Engineer: How does a small binder hold a surface that is greasy in one patch and acidic in the next? Oily side chains suit the first but leave the charges unanswered, while polar ones do the reverse. The target is a bacterial glycosyltransferase family 2 protein, and the binder is a nanobody, numbered sequentially along its chain.
Target sequence: MMKNQPLVSIITPFLNTETFIREAIESVLIQSYENWELLLVDDGSTDGSTAIAQEYASLYPEKVHYLDHDGHQNCGKSTSRNLGISKAKGKYIAFLDADDVFLPQKLEQQVAILESQPETGTGYGAHSTLA
Starting nanobody: QVQLQESGGGLVQAGGSLRLSCAASGRTISGYIMGWFRQAPGKEREFVAAITWGGAITYDADSVKGRFAISRDNAKNTVYLQMNSLKPEDTAVYYCAANKRPGLASSAERYDYWGQGTQVTVSS

Folding the sequences together gives this model.
Amino acid sequence: MMKNQPLVSIITPFLNTETFIREAIESVLIQSYENWELLLVDDGSTDGSTAIAQEYASLYPEKVHYLDHDGHQNCGKSTSRNLGISKAKGKYIAFLDADDVFLPQKLEQQVAILESQPETGTGYGAHSTLA
Amino acid sequence: QVQLQESGGGLVQAGGSLRLSCAASGRTISGYIMGWFRQAPGKEREFVAAITWGGAITYDADSVKGRFAISRDNAKNTVYLQMNSLKPEDTAVYYCAANKRPGLASSAERYDYWGQGTQVTVSS
Repeated sequence: MMKNQPLVSIITPFLNTETFIREAIESVLIQSYENWELLLVDDGSTDGSTAIAQEYASLYPEKVHYLDHDGHQNCGKSTSRNLGISKAKGKYIAFLDADDVFLPQKLEQQVAILESQPETGTGYGAHSTLA
Repeated sequence: QVQLQESGGGLVQAGGSLRLSCAASGRTISGYIMGWFRQAPGKEREFVAAITWGGAITYDADSVKGRFAISRDNAKNTVYLQMNSLKPEDTAVYYCAANKRPGLASSAERYDYWGQGTQVTVSS
């Protein structure tokens, strides 16, 4: 009866992945689980990656967000993931590399697993990371 | 508002091939998931294939997997359906459709814009 869909923040750092990033982004856009946000973190790309990420952020501005480091700097993958985490609003975090894809039911299945687990306490915890 | 026009249908012998085209006008198709559906006499319209905005991901119905291939050329504002190893049960009117919303694209109710259809008849 209850339709509780916690928000999933998907974090995709990218650097010079113009040949892959479109497929990565589109694999999120087609997820069967609807309550997600996608944080595309540009690590100083010099190829067409930036334009592609910004195109999708323009198409779906409520769900797809383009993030950059100050001065468009290359800060490294870990730093870019941390920038994404700092902006994430979801109960759950998922990481998607810019050269990888999610299967269409990835989020639905992972959220179902985590939501079925017993938990104690207040329900005001930090993010939980999907597998 | 995008307008869609299919072409390339016709009569073909079983085992043969056809290539359907769907020309779009009014808007570029780059912002849409594009799909092909078909409807045989006395049957409900069924999903055939879909292709994402940039063509990175395609989906095929099980009944056509390995035989049909959807593709798109956004510069020509056109979608294609290559149909190989045709069978009499592929006889139907084939429709091109466009969907702007994110999410799974195999469901006909997700598509807001439809072509007029093109007849494909496969003789035994």
On the target, L29, I30, L59, Y56 and Y60 offer the greasy and aromatic surface, and E23, E26, E34 and E55 the negative charge.

Analyst: R22 adds a positive charge among them. Everything here, poses and binding effects alike, is computed; none of it has been measured in a laboratory. The nanobody meets the target through its three variable loops, CDR1 to CDR3.

Engineer: The first trial is I57->V in CDR2, made on the starting design. Is predicted binding preserved?

Analyst: No, it's predicted to be reduced, so the starting design remains the incumbent. Neither version settles into a pose the model trusts, so no contacts explain the result. The change itself is small: valine is a slightly shorter greasy side chain than isoleucine.

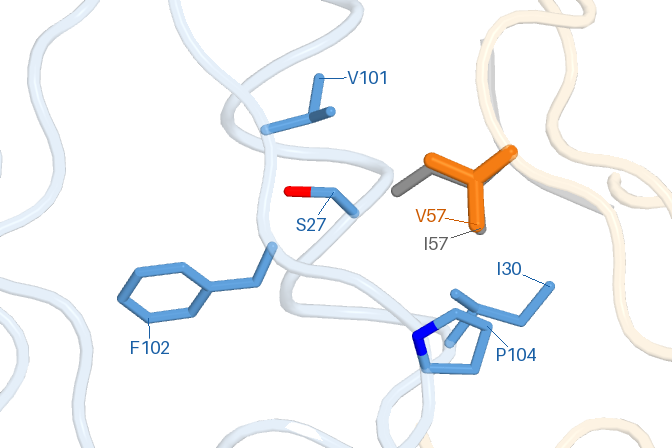
Close-up of I57->V, with the old binder laid onto the new pose: old side chain gray, new one orange, and target residues including S27 and I30 blue. Throughout, dashed lines are the polar contacts of just the one model drawn; only those that persist from model to model count as bonds in the text.

Engineer: Next, Y59->F, also in CDR2. Would this variant be preferred over the incumbent?

Analyst: Yes, it is predicted to bind better, and F59 is carried forward. Y59 had no reliable placement, whereas F59 rests against the target's I30. Phenylalanine lacks tyrosine's polar hydroxyl, which probably suits a greasy neighbor.

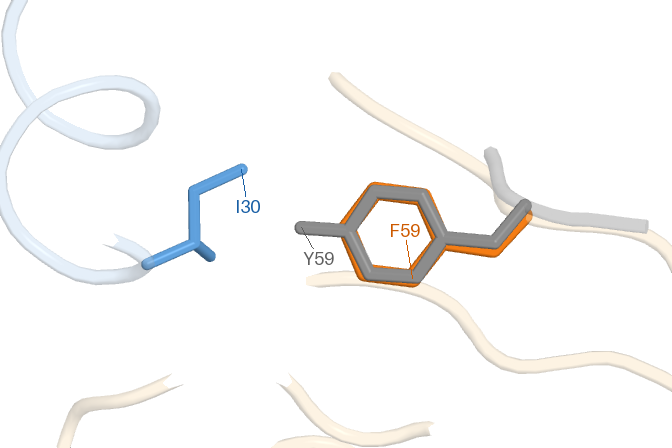
Close-up of Y59->F beside target residue I30.

Engineer: True or false: compared with the incumbent, F59->G changes predicted binding very little?

Analyst: False; binding is predicted to deteriorate by a wide margin, and F59 stays. The ring had been resting against the target's I30. Glycine has no side chain to replace it, and the reliable pose disappears, which fits a need for greasy bulk here.

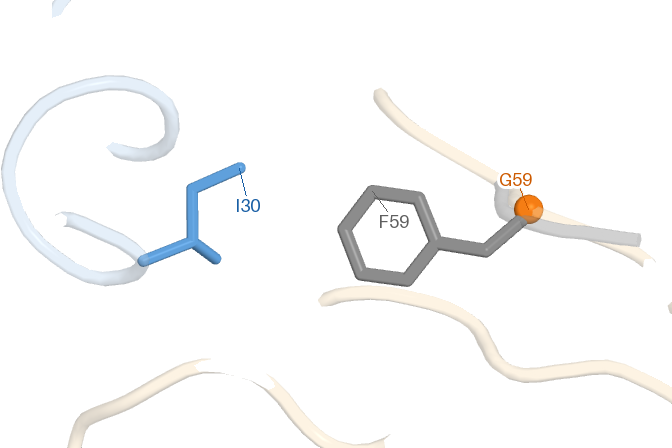
Close-up of F59->G beside target residue I30, with the variant laid onto the earlier design's pose.

Engineer: Now two neighbors in CDR3 change together, L104->I and A105->V. Tighter, looser or the same?

Analyst: Tighter, by prediction, and both substitutions join the incumbent. L104 shared a backbone-to-backbone hydrogen bond with the target's I30; I104 instead lies against S32. A105 had no lasting contact, while V105 just reaches I30. Valine's larger greasy side chain may help there, but the trial cannot divide the credit.

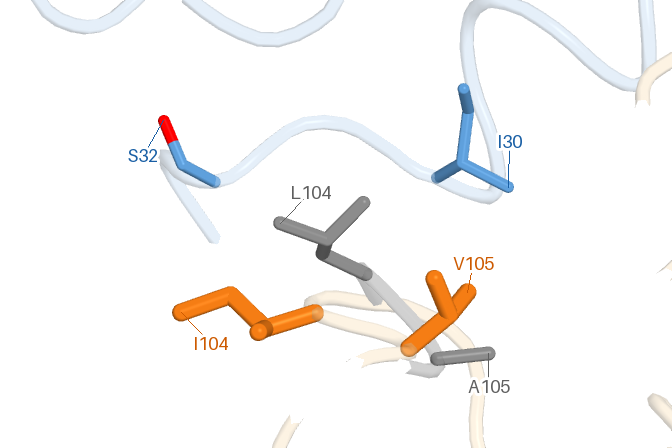
Close-up of L104->I and A105->V near target residues I30 and S32.

Engineer: Does the pair F59->Y in CDR2 and S107->V in CDR3 reduce predicted affinity?

Analyst: Yes, affinity is expected to decrease, so the incumbent keeps F59 and S107. Y59 still touches the target's I30, but the binder's I57 loses its own contact with that residue. Position 107 meets nothing on the target before or after. The hydroxyl restored at 59 may be unwelcome beside I30, though the trial doesn't separate the two changes.

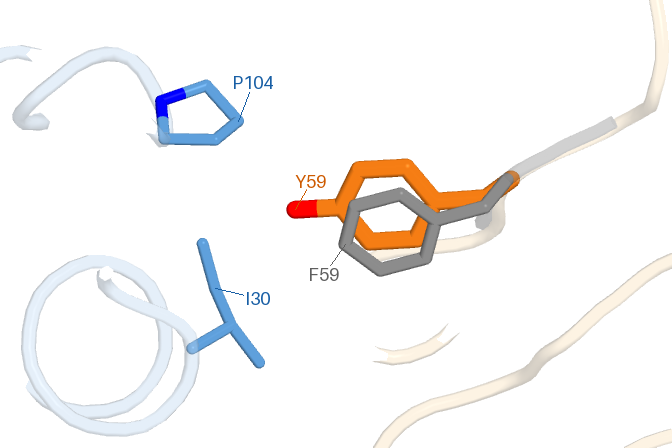
Close-up of F59->Y near target residues I30 and P104.

Engineer: I57->V comes up once more, this time on an incumbent carrying F59, I104 and V105. Is the binder improved?

Analyst: It appears not; predicted binding worsens greatly, and I57 stays. In the incumbent, I57 sits against the target's E23, E26, S27 and I30. With V57 the model loses its reliable pose. Valine's smaller side chain may fill this spot less well in the present background.

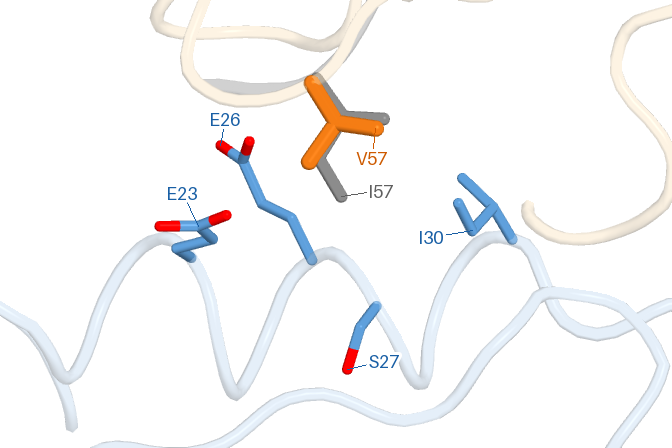
Close-up of I57->V near target residues E23, E26, S27 and I30.

Engineer: Is predicted binding preserved when F59->A is made?

Analyst: No, it's reduced in the prediction, and F59 stays. A59 no longer reaches the target's I30. The binder's V105 now leans on I30 instead, but that is evidently not enough to compensate. Alanine is probably too small to replace the ring in this background.

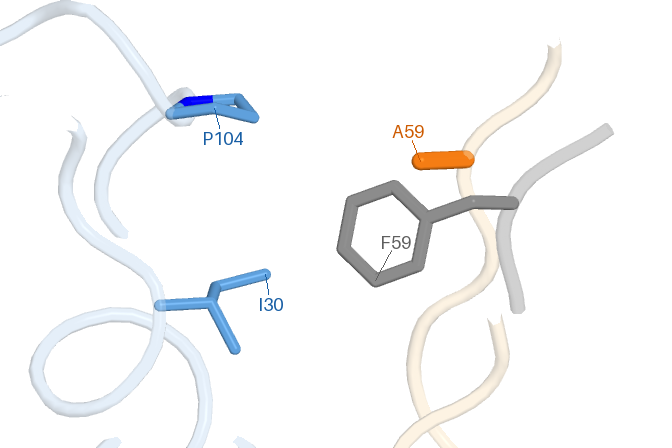
Close-up of F59->A near target residues I30 and P104.

Engineer: R110->H takes us back to CDR3. Would the variant be preferred?

Analyst: No, the incumbent is predicted to bind better and keeps R110. That arginine forms a salt bridge with the target's E34, and H110 makes no lasting contact. Histidine is shorter and usually carries much less positive charge, so it is likely a poor partner for the glutamate.

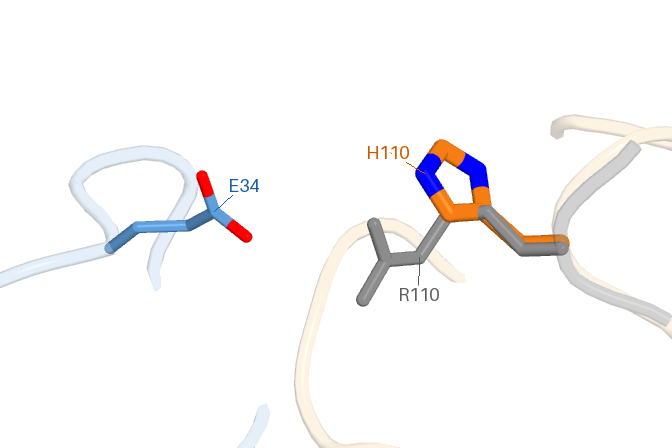
Close-up of R110->H near target residue E34.

Engineer: True or false: P102->H, in the same loop, changes predicted binding very little?

Analyst: False; binding is predicted to deteriorate sharply, and P102 stays. The proline lies against the target's L29 and Y60, a greasy and an aromatic neighbor. H102 leaves no pose worth trusting. The more polar histidine ring is probably a weaker match for that surface.

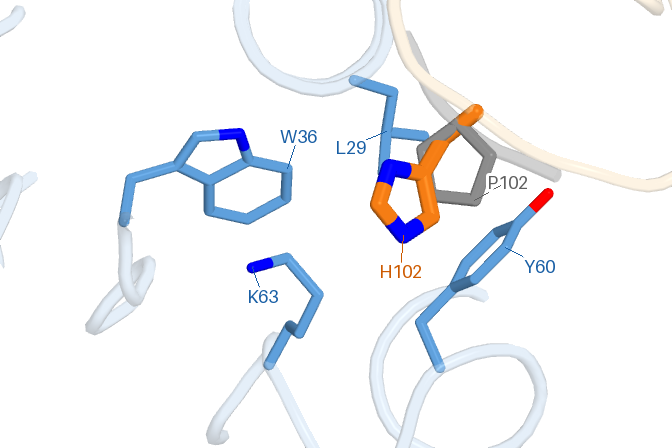
Close-up of P102->H near target residues L29, W36, Y60 and K63.

Engineer: Then a CDR2 pair, I57->V with F59->Y. What is the verdict?

Analyst: Looser, and by a large predicted margin; I57 and F59 both stay. I57 covers the target's E23, E26, S27 and I30, and F59 also meets I30. The variant has no reliable pose at either position. That agrees with the earlier loss from I57->V alone, but this trial cannot say how much Y59 adds.

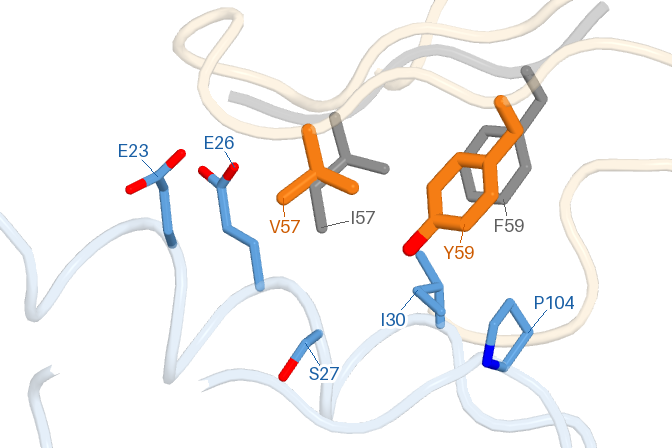
Close-up of I57->V and F59->Y near target residues E23, E26, S27, I30 and P104.

Engineer: W53->K puts a positive charge in CDR2, near all those glutamates. Does it reduce predicted affinity?

Analyst: Yes, the predicted drop is large, and W53 stays. The tryptophan rests on the target's E26, L29 and Y60 and also hydrogen-bonds to Y60. With K53 the pose is no longer reliable. Lysine's charge could in principle attract a glutamate, but it offers no broad aromatic face, which seems to matter more here.

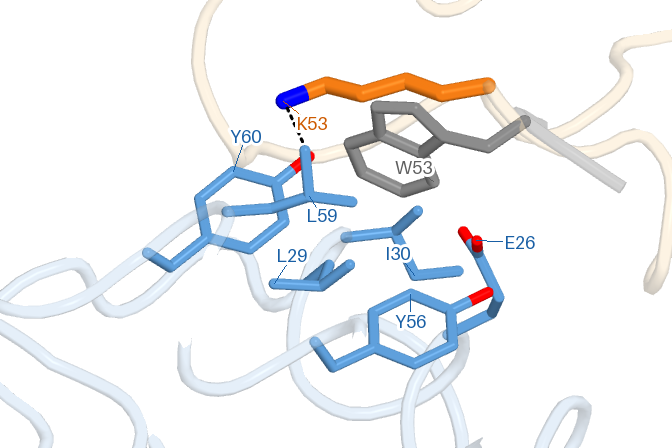
Close-up of W53->K near target residues E26, L29, I30, Y56, L59 and Y60.

Engineer: Is the binder improved by G103->R in CDR3?

Analyst: It appears not; predicted binding worsens greatly, and G103 stays. The glycine shares a backbone-to-backbone hydrogen bond with the target's L29. R103 yields no reliable pose. A long side chain where there was none may simply not fit so close to the target.

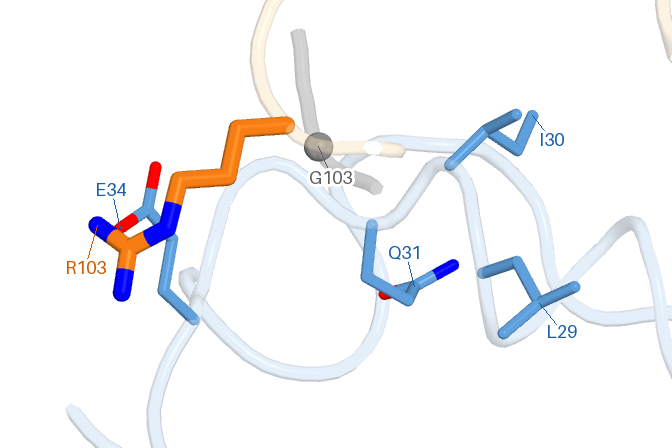
Close-up of G103->R near target residues L29, I30, Q31 and E34, with the variant laid onto the earlier design's pose.

Engineer: N99->Q sits near the start of CDR3. Is predicted binding preserved?

Analyst: Preserved and improved, according to the model, so Q99 joins the incumbent. Neither N99 nor Q99 has a lasting target contact, and the binder's I57 even loses its contact with I30. The contacts don't explain the gain.

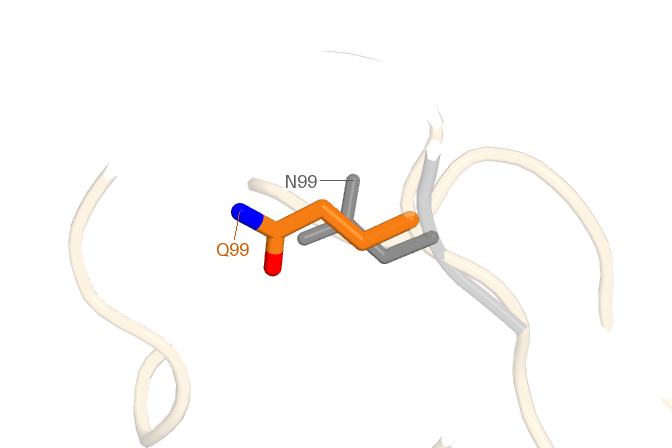
Close-up of N99->Q, with no target residue close enough to be drawn.

Engineer: Next, three substitutions at once: I57->V and F59->A in CDR2, and R101->N in CDR3. Would the variant be preferred?

Analyst: Yes, it is predicted to bind better, and all three are carried forward. V57 meets the target's E26 and I30, where I57 had met E23, E26 and S27. A59 gives up I30, and N101 gives up R101's faint contact with Y60. Elsewhere, the binder's G31 and G55 gain backbone hydrogen bonds to Y60 and E26. W53 now hydrogen-bonds to E55, having lost its bond to Y60 and its contacts with E26 and L29.

Engineer: But V57 and A59 each looked worse alone.

Analyst: They did, in earlier backgrounds. The rearranged contacts may offset those losses, but no single change can be credited.

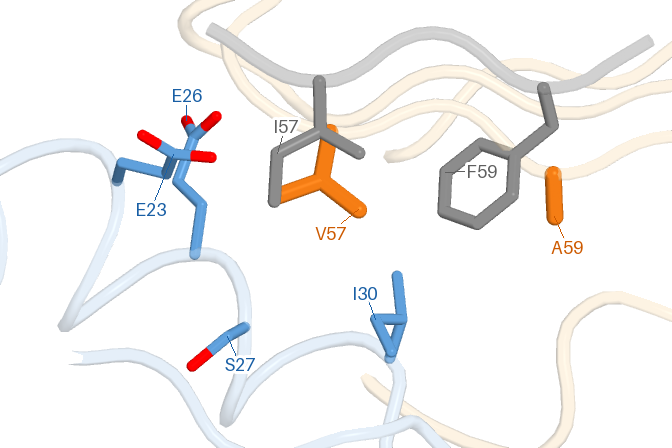
Close-up of I57->V and F59->A near target residues E23, E26, S27 and I30.

Engineer: I29->L in CDR1 and S107->P in CDR3 come together. True or false: predicted binding changes very little?

Analyst: False; binding is predicted to improve, and L29 and P107 enter the incumbent. Neither position touches the target before or after. Elsewhere, the binder's G103 gains a backbone-to-backbone hydrogen bond with the target's L29, while I104 loses its contact with E34. Proline is a rigid residue and may steady the loop, but that is only a guess, and the trial doesn't separate the pair.

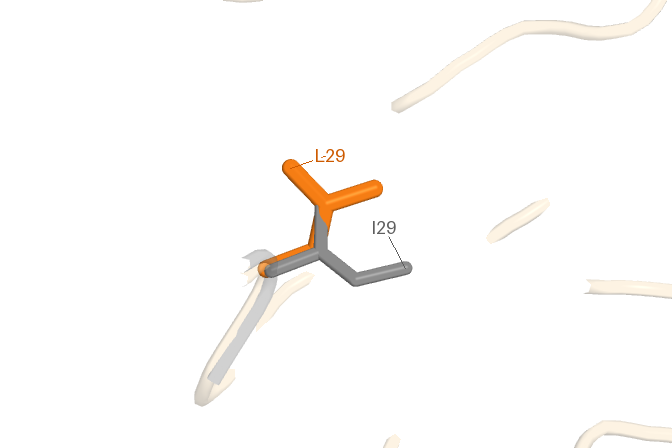
Close-up of I29->L, with no target residue close enough to be drawn.

Engineer: Give a verdict on G54->F with A56->G, both in CDR2.

Analyst: Looser, by a large predicted margin, so G54 and A56 stay. F54 gains contact with the target's R22, E55, Y56 and L59 and keeps the backbone hydrogen bond to E26. G56 keeps its own backbone bond to E26 but loses A56's contacts with R22 and E23. V57 also leaves I30 for S27, and I104 loses a backbone hydrogen bond to E34. The added ring evidently doesn't repay the combined cost.

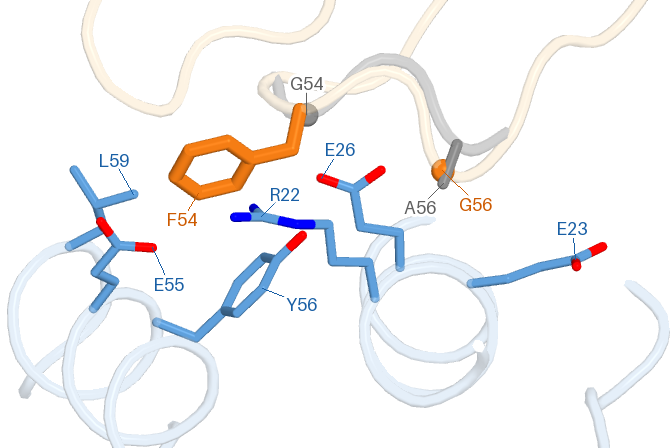
Close-up of G54->F and A56->G near target residues R22, E23, E26, E55, Y56 and L59.

Engineer: Does S30->V in CDR1, paired with G54->K in CDR2, reduce predicted affinity?

Analyst: Yes, affinity is predicted to fall greatly, and S30 and G54 stay. K54 reaches the target's E23, an oppositely charged partner, but the backbone hydrogen bonds from positions 54 and 55 to E26 are lost. W53 also leaves L59, A56 leaves R22, and V30 drops S30's slight contact with L59. One attractive charge probably cannot offset all that, though the two changes remain entangled.

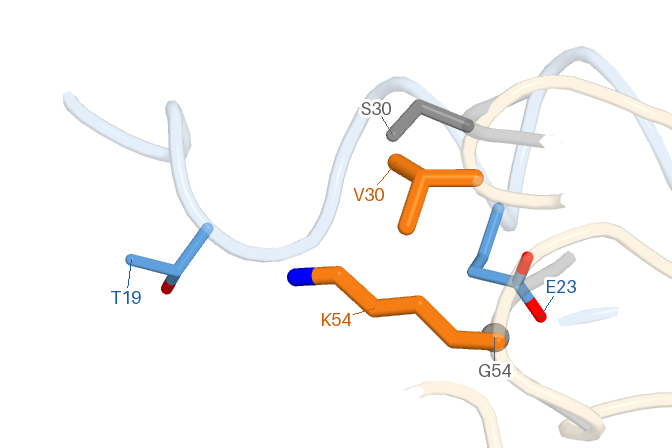
Close-up of G54->K and S30->V near target residues T19 and E23, with the old binder laid onto the new pose.

Engineer: And G103->L in CDR3: is the binder improved?

Analyst: It appears not; predicted binding worsens greatly, and G103 stays. L103 touches the target's S32 and E34, and I104 gains I30, but the backbone bond to L29 is gone. G55 also loses its bond to E26, A56 its contact with R22, and P102 its contact with Y60. Side-chain bulk at 103 seems to cost more than it brings.

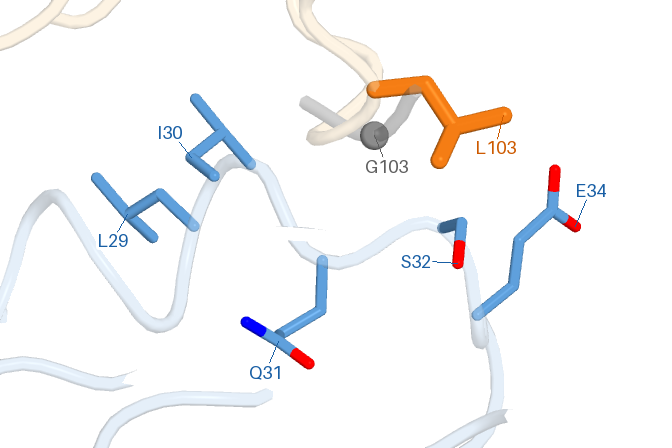
Close-up of G103->L near target residues L29, I30, Q31, S32 and E34.

Engineer: Which design stands at the end?

Analyst: The incumbent from the I29->L and S107->P trial, predicted to bind far better than the starting nanobody. It carries L29, V57, A59, Q99, N101, I104, V105 and P107.
Final nanobody: QVQLQESGGGLVQAGGSLRLSCAASGRTLSGYIMGWFRQAPGKEREFVAAITWGGAVTADADSVKGRFAISRDNAKNTVYLQMNSLKPEDTAVYYCAAQKNPGIVSPAERYDYWGQGTQVTVSS

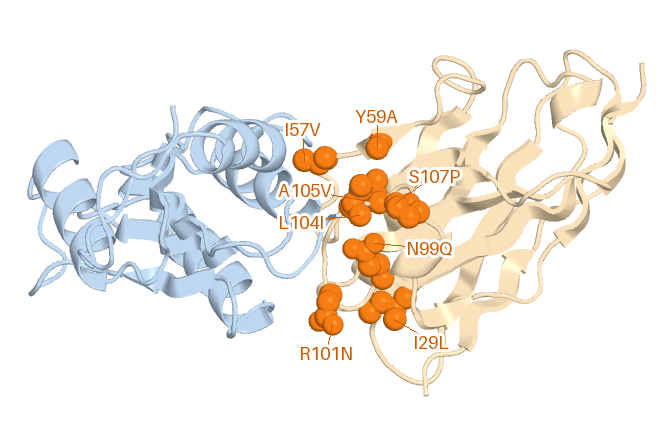
The whole final complex, target pale blue and binder pale orange, with side chains that differ from the start shown as orange spheres.

Engineer: So what does this target want from a binder?

Analyst: The predictions favor a compact CDR2 against the acidic helix. There, G54, G55 and A56 make backbone hydrogen bonds to the target's E26, and T52 bonds to it too, though T52 and G55 were never varied. Larger side chains at 54 fared badly, but always alongside another change. W53 should stay a broad aromatic, now resting on Y56 and L59.

Engineer: And CDR3?

Analyst: Keep P102 against L29 and Y60, and keep 103 as glycine, since both arginine and leucine failed there in the model. Small branched greasy residues at 104 and 105 look favorable as a pair, and R110 should keep its positive charge for E34.

Engineer: What about 57 and 59?

Analyst: Those depend on background. Position 57 wants a greasy side chain, but valine was favored only within the triple change. At 59, phenylalanine beat tyrosine early on, and glycine and alanine each lost to it, yet alanine sits in the final design. The predictions advise against polar or charged replacements at 53 and 102, bulk at 103, and judging a position by its contacts alone: Q99 helped without touching the target.